# Editing a nanobody against a putative Pseudomonadota lipoprotein

The nanobody covers a patch of short strands and glycine-rich loops on its target, a putative lipoprotein from Pseudomonadota. The patch mixes exposed backbone with hydrophobic side chains and several lysines. Every structure and binding outcome here comes from computation, with no experimental measurement behind it.

Target sequence: MRSKILSIACLGGISITAHAQVACPSGWIPYSATSCGPAPRTQAAPTQQAPTFSLATTWGAIATDGVKGVLGTAVGGESERGAARTAMADCQAKGGATCKVQLTYSNGCGAMIVGSKGFSTAGAGTREEAIQKGMAICQTDGDTACRLYYTDCSLPKSAR

Starting nanobody: EVQLVESGGGLVQPGGSLRLSCAASGGTLSKSQVGWFRQAPGKEREFVAAIDVEEGTTAYADSVKGRFTISADNSKNTAYLQMNSLKPEDTAVYYCAKERGVGLLDWGQGTLVTVSS

In silico complex, binder last:
């Protein structure tokens, strides 16, 4: 069976010169008008990539009424102000009358340390760091019997 | 250790006034909450008033609201309870307390207030 003849159309007027390219083996590309080489290694399509996601900041707070002995707390708040309001409301719901926000913190942990003369609060990226910062404040203030009273964490979470 | 000394208690007629003082030594009130409590014979100690000395926020028990005023003077390291329109039901030993942390209080020895004809 006769193969169809490839017709080359020559157009007058405007000349587009096409150079003959060297015929390359399957999977090879021309490196020049007279040579072939293997195709450059393209990056394989990613076999697997963990889905990208953003982490949303979360807020925690500590509020106290020291006279009535009430602790109000919040974690997982969407804003600093929201976490503070939640901790204040929690303190008031537990019977606090002079509730006060002592600490707000984000994407980390908070701690409250009590001693014989007073208390301290601190926030840090980890529970251990928050506790250590609170203990250092308690000791630097010349307090004694410094001990952990409360700690919790409000860590970043997946944004949808 | 903080020491608290109450003064200003005594005998007063109904409708009268008293001013209690709570002088602190061995520590400052300026970064603390300070409260007044009272205990009548045969009753549990009850909350009367509190002040956050740093923020100036105050709170009162319903039974005294409008009649009692808590205040503090940082230059004298002293808290006060102004008691007006006193009633026989206000008869009690009044205690000053300074916070050290949530529910940890330094207490004074108390001052007796007697409201009687």
């Amino acid at each position: 069976m006769r193969s169809k003849i490839l017709s080359i159309a020559c157009l007058g007027g405007i000349s587009i010169t096409a150079h003959a390219q060297v015929a390359c083996p399957s999977g090879w590309i021309p490196y020049s008008a007279t040579s072939c080489g293997p195709a450059p290694r393209t990056q394989a399509a990613p076999t697997q990539q963990a889905p990208t996601f953003s982490l949303a900041t979360t807020w925690g707070a500590i509020a106290t009424d020291g006279v009535k002995g009430v602790l109000g707390t919040a974690v997982g708040g969407e804003s600093e102000r929201g976490a503070a309001r939640t901790a204040m409301a929690d303190c008031q719901a537990k019977g606090g009358a002079t509730c006060k926000v002592q600490l707000t913190y984000s994407n980390g942990c908070g701690a409250m340390i009590v001693g014989s003369k007073g208390f301290s609060t601190a926030g840090a990226g980890t529970r251990e760091e928050a506790i250590q910062k609170g203990m250092a404040i308690c000791q630097t203030d010349g307090d004694t019997a410094c001990r952990l009273y409360y700690t919790d964490c409000s860590l970043p979470k997946s944004a949808r | 250790e903080v020491q608290l000394v109450e003064s200003g208690g005594g005998l007063v007629q109904p409708g009268g006034s008293l001013r209690l003082s709570c002088a602190a030594s061995g520590g400052t009130l300026s970064k603390s909450q300070v409260g007044w409590f009272r205990q009548a014979p045969g009753k549990e100690r009850e909350f009367v008033a509190a002040i956050d000395v740093e923020e100036g926020t105050t709170a009162y028990a319903d039974s005294v609201k409008g009649r009692f005023t808590i205040s503090a003077d940082n230059s004298k390291n002293t808290a006060y309870l102004q008691m007006n329109s006193l009633k026989p039901e206000d008869t009690a030993v009044y205690y000053c307390a300074k916070e050290r942390g949530v529910g940890l209080l330094d207490w004074g020895q108390g001052t007796l207030v007697t409201v009687s004809s």

Numbering is sequential along each chain, without an antibody numbering scheme. The binder's CDR3 lies across the target's strands and the loops around Gly66 and Lys117, CDR2 faces target Lys100, and the framework covers target Val67. All edits are to the binder, and each design is compared with the parent, the best design so far.

## Asp52Gln/Arg100Glu

Asp52 in CDR2 forms a salt bridge with target Lys100. Arg100 in CDR3 lies against target Ser116 and Lys117 and hydrogen-bonds to the backbones of Ser116 and Phe119.

Predicted affinity decreases sharply, and no reliable complex emerges. Losing the salt bridge or reversing the CDR3 charge could each be responsible.

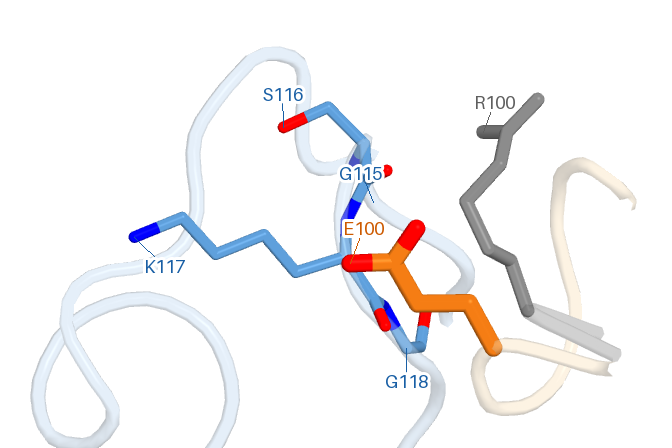
Arg100Glu overlaid on the parent's pose near target Ser116 and Lys117, with the old side chain gray, the new one orange and target residues blue. The close-ups each come from a single predicted structure, whose polar contacts are dashed; the description keeps to bonds found in a majority of the models.

## Glu99Asp

Glu99 in CDR3 rests against target Gly66.

Shortening it is predicted to be beneficial, and this design becomes the parent. Asp99 keeps the same charge and the same partner, so the contacts do not explain the gain.

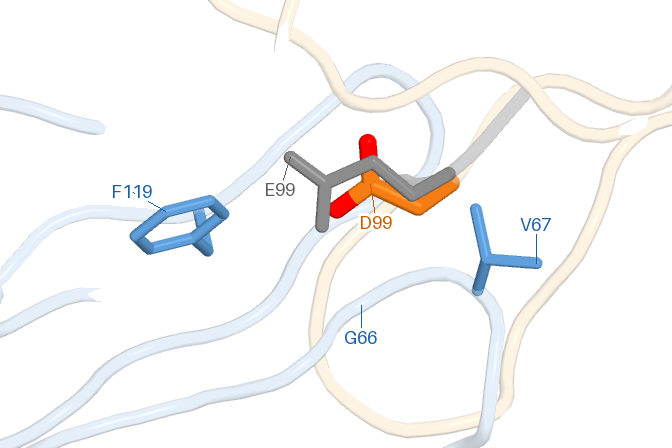
Glu99Asp beside target Gly66, Val67 and Phe119.

## Glu55Asp/Arg100Gln

Glu55 in CDR2 leans on target Lys100, while binder Arg100 still bonds to the target's Ser116 backbone and contacts Lys117.

Predicted binding is much weaker, with no dependable pose. Both replacements are shorter and may fall short of their partners, though their effects cannot be separated.

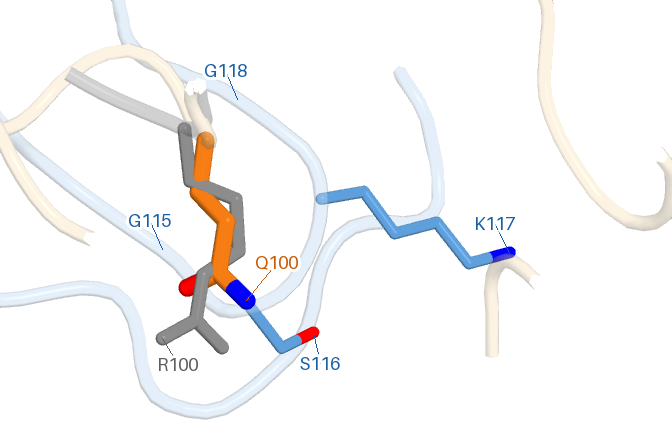
Arg100Gln placed on the parent's pose beside target Ser116 and Lys117.

## Gly26Asp/Asp106Gly

Gly26 in CDR1 grazes target Lys117, and Asp106 in CDR3 just reaches target Ser116.

The pair is predicted to be strongly deleterious, leaving the binder's placement uncertain. Such light contacts explain little; removing one glycine and introducing another may disturb the loops themselves.

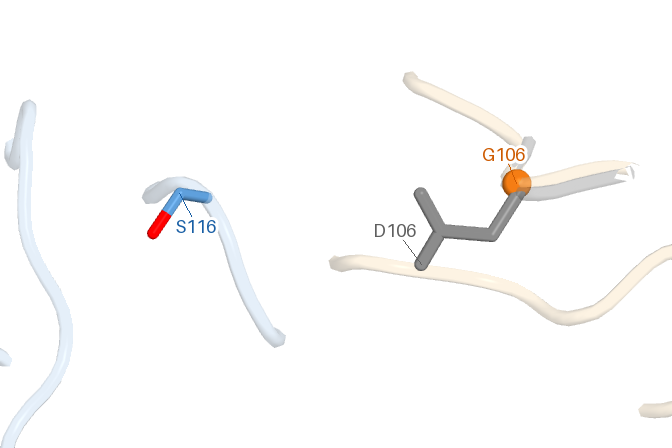
Asp106Gly overlaid on the parent's pose near target Ser116.

## Arg100Asn/Gly103Tyr

Arg100 lies along target Ser116 and Lys117. Further along CDR3, Gly103 shares a backbone hydrogen bond with target Gly66.

Predicted affinity decreases steeply, and no convincing arrangement is found. Asparagine lacks arginine's reach and charge, a plausible cause, but tyrosine's contribution is unknown.

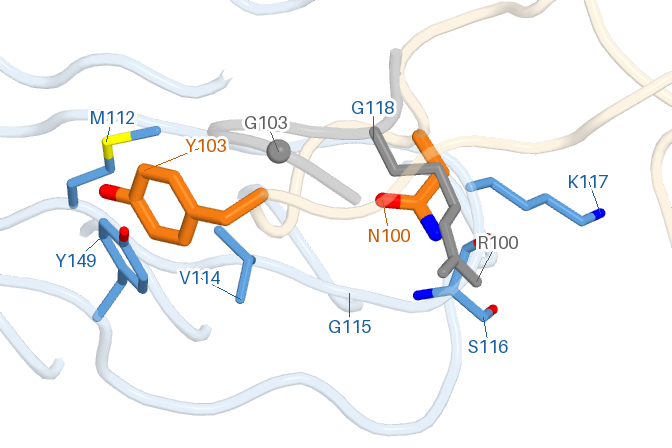
Arg100Asn/Gly103Tyr on the parent's pose, near target Val114, Ser116, Lys117 and Tyr149.

## Arg100Ser/Gly103His

The same positions change, with Arg100 starting against target Ser116 and Lys117, and Gly103 bonded to target Gly66.

Again predicted binding is far weaker and the pose unresolved. Every design replacing Arg100 has fared this way, which suggests that arginine matters, although each also carries another edit.

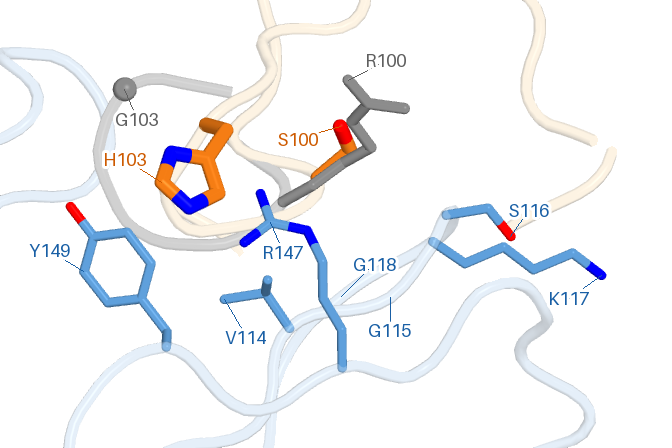
Arg100Ser/Gly103His on the parent's pose, near target Ser116, Lys117, Arg147 and Tyr149.

## Gly26Leu/Gly35Arg

These CDR1 glycines make only glancing contact, Gly26 with target Lys117 and Gly35 with target Val67.

Together the edits are predicted to be highly deleterious, and the complex cannot be placed with confidence. Arginine may crowd the hydrophobic seat of Val67, or the loop may need glycine at 26.

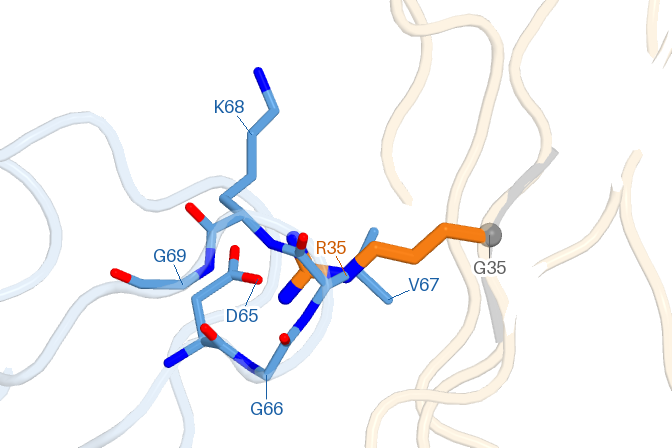
Gly35Arg overlaid on the parent's pose beside the target segment from Asp65 to Gly69.

## Gly101Ser/Val102Phe

In CDR3, Gly101 brushes target Gly66, Met112, Val114 and Phe119. Val102 sits against target Thr64, Gly69, Val70, Met112 and Tyr149.

Predicted affinity increases, making this the new parent. Ser101 hydrogen-bonds to the backbones of target Gly115 and Gly118. Phe102 keeps valine's partners and adds target Leu71, Val114 and Phe119. Elsewhere, binder Phe47 trades target Val67 for Ala97, and binder Leu105 meets Val67. A hydroxyl suits exposed backbone and a ring probably fills the hydrophobic patch better, but neither edit can claim the gain alone.

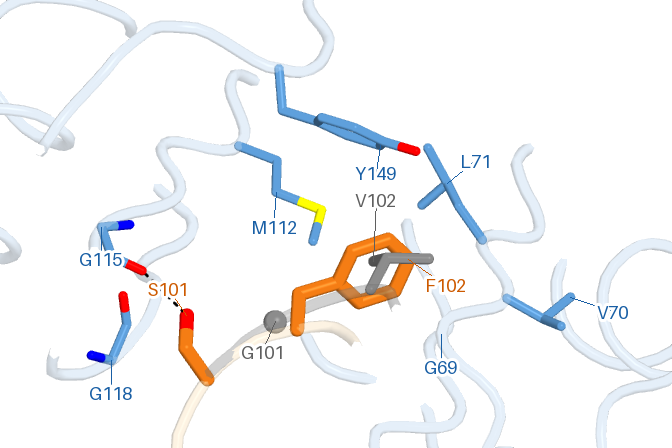
Gly101Ser/Val102Phe among target Leu71, Met112, Gly115, Gly118 and Tyr149.

## Gln33Lys/Ala59Met

Gln33 in CDR1 hydrogen-bonds to the backbones of target Gly66, Val67 and Thr98, and to the Thr98 side chain. Ala59 in CDR2 touches target Ala97.

The result is a large decrease in predicted affinity, without a trustworthy pose. Glutamine's amide both donates and accepts hydrogen bonds, whereas lysine only donates and would bring positive charge near target Lys100. Methionine may also be too large.

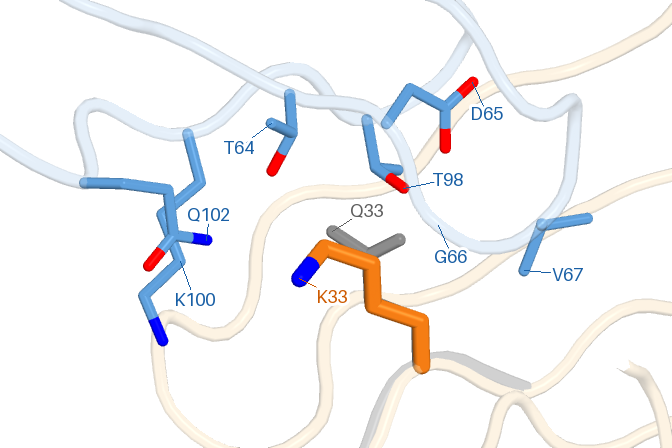
Gln33Lys on the parent's pose beside target Gly66, Val67, Thr98 and Lys100.

## Asp99Glu

Asp99 contacts target Gly66, and this edit restores the original glutamate.

The reversal is predicted to be neutral, so the parent keeps aspartate. Glu99 touches the same glycine. Aspartate's earlier advantage may depend on the neighboring CDR3 residues, which have since changed.

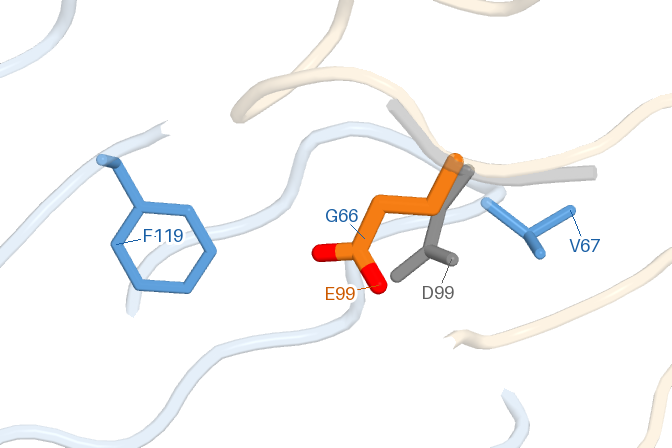
Asp99Glu beside target Gly66, Val67 and Phe119.

## Ser101Phe/Phe102Ile

Ser101 bonds to the backbones of target Gly115 and Gly118, while Phe102 spans the hydrophobic patch from target Leu71 to Tyr149.

Predicted binding becomes much weaker. Phe101 lies against target Val114, Gly115 and Gly118 without serine's hydrogen bonds, and Ile102 misses target Leu71, Val114, Phe119 and Tyr149. These losses probably outweigh a new salt bridge between binder Glu55 and target Lys100.

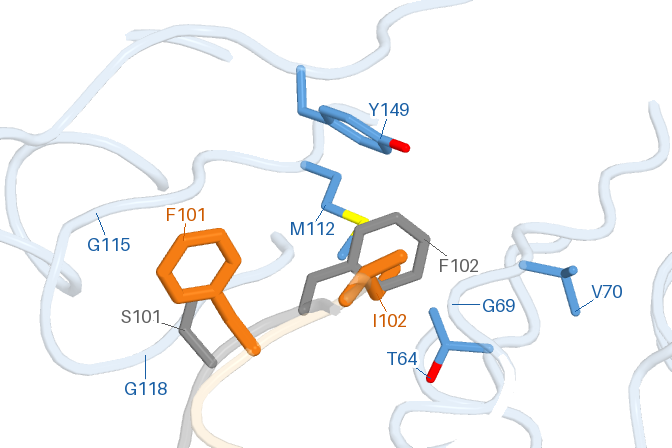
Ser101Phe/Phe102Ile among target Val70, Met112, Gly115, Gly118 and Tyr149.

## Phe102Val/Gly103Lys

Phe102 covers the target's hydrophobic patch, including Leu71, Met112 and Val114. Gly103 now only skims target Gly66 and Gly69.

This combination is predicted to be strongly deleterious. Val102 retains only target Val114 and Tyr149, and Lys103 rests on target Gly69. The lost hydrophobic coverage is the likelier cause, though the edits are not separated.

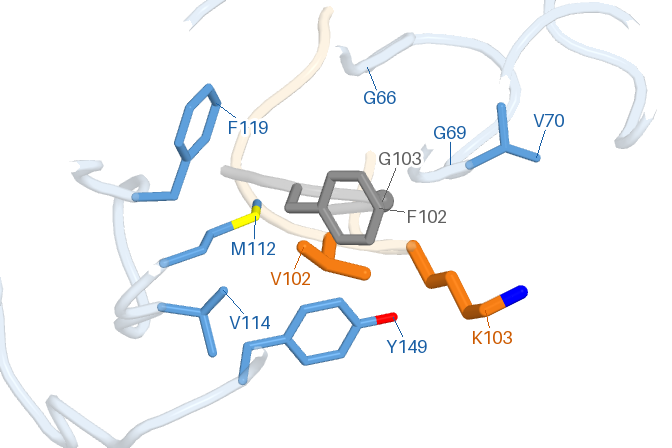
Phe102Val/Gly103Lys near target Gly69, Met112, Val114 and Tyr149.

## Leu104Trp/Leu105Tyr

In CDR3, Leu104 lightly touches target Ser116, and Leu105 nestles against target Val67.

Predicted affinity decreases greatly, and no credible pose remains. The larger rings may not fit between the target's loops, or may reshape CDR3.

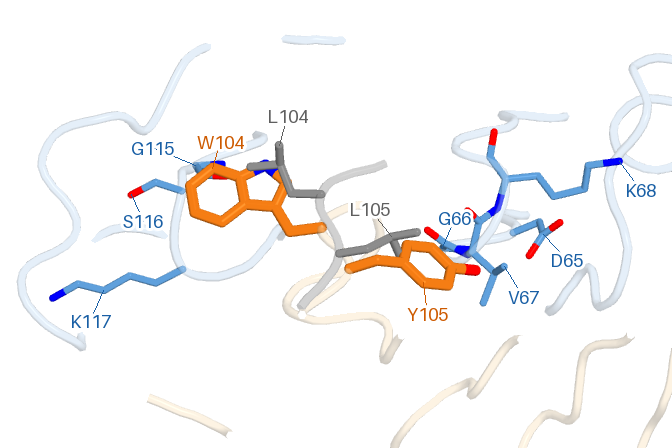
Leu104Trp/Leu105Tyr on the parent's pose, near target Val67, Lys68, Ser116 and Lys117.

## Gly103His

Gly103 has only faint contact with target Gly66 and Gly69.

Predicted binding is essentially unchanged, and the parent stays. His103 hydrogen-bonds to target Tyr149 and the Gly69 backbone, perhaps offset by binder Phe102 losing target Phe119 and binder Leu105 losing target Val67. Histidine's tolerance here casts more suspicion on Arg100Ser in the earlier pairing, although that parent differed.

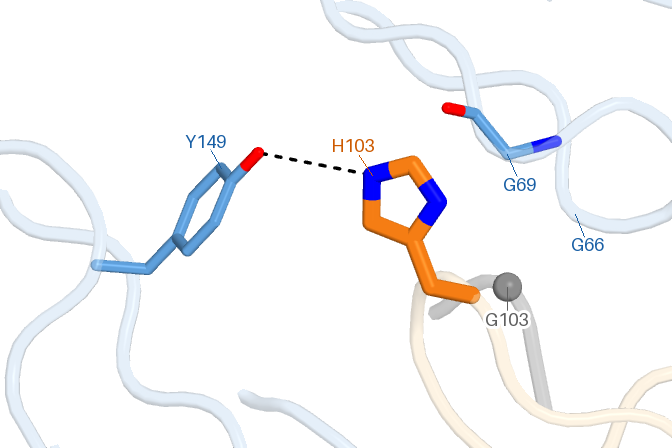
Gly103His beside target Gly66, Gly69 and Tyr149.

## Thr57Val/Gly103Lys

Thr57 in CDR2 sits just within reach of target Thr98, and Gly103 skims target Gly66 and Gly69.

Predicted binding is stronger, and both edits are kept. Val57 remains peripheral, while Lys103 lies on target Gly69 and hydrogen-bonds to its backbone. Binder Phe47 regains target Val67, though Gln33 and Leu105 lose their links to that valine, and Phe102 leaves target Phe119.

Lysine's bond may help, but histidine also bonds to Gly69 without a net gain, so Thr57Val cannot be discounted. Lysine's earlier poor showing probably reflects the accompanying loss of Phe102.

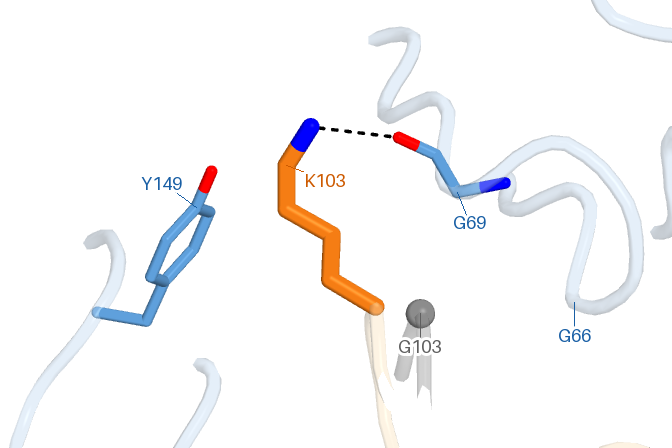
Gly103Lys beside target Gly66, Gly69 and Tyr149.

## The resulting nanobody

The best design carries Thr57Val/Glu99Asp/Gly101Ser/Val102Phe/Gly103Lys. Its predicted binding is far stronger than the starting nanobody's, and its interface is modelled with confidence.

Final sequence: EVQLVESGGGLVQPGGSLRLSCAASGGTLSKSQVGWFRQAPGKEREFVAAIDVEEGVTAYADSVKGRFTISADNSKNTAYLQMNSLKPEDTAVYYCAKDRSFKLLDWGQGTLVTVSS

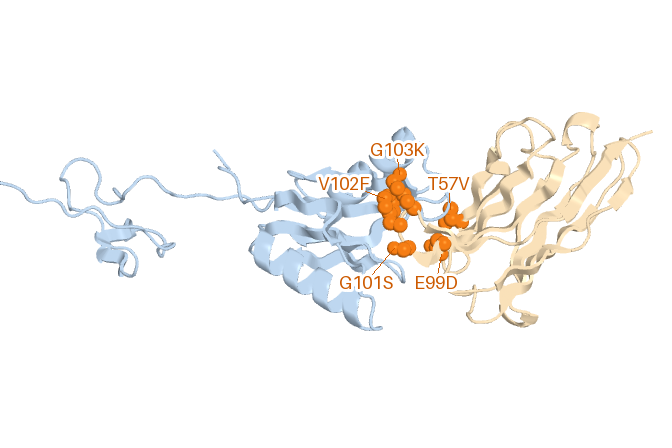
The final complex, with the target pale blue, the binder pale orange and side chains that differ from the start as orange spheres.

## What the target wants

The predictions favor a CDR3 that combines hydrophobic coverage with hydrogen bonds to target backbone. Phenylalanine at binder position 102 covers target Val70, Leu71, Met112, Val114 and Tyr149. Beside it, a small polar Ser101 bonds to target Gly115 and Gly118. Position 103 can take a long polar side chain reaching target Gly69, with lysine favored in the company of Phe102 and Val57. Either acid serves at 99 in the later loop.

Around this core, they favor keeping binder Arg100 against target Lys117, the Gln33 amide at target Gly66 and Thr98, and the acidic Asp52, Glu54 and Glu55 around target Lys100. Binder Phe37, Phe47 and Ala50 supply a nonpolar seat for target Val67.

The changes to avoid are replacing binder Arg100, Gln33 or Asp106, shrinking Phe102, adding aromatic bulk at 101, 104 or 105, and substituting the glycines at 26 and 35. All these warnings come from paired edits, so the predictions disfavor the combinations more firmly than any single substitution.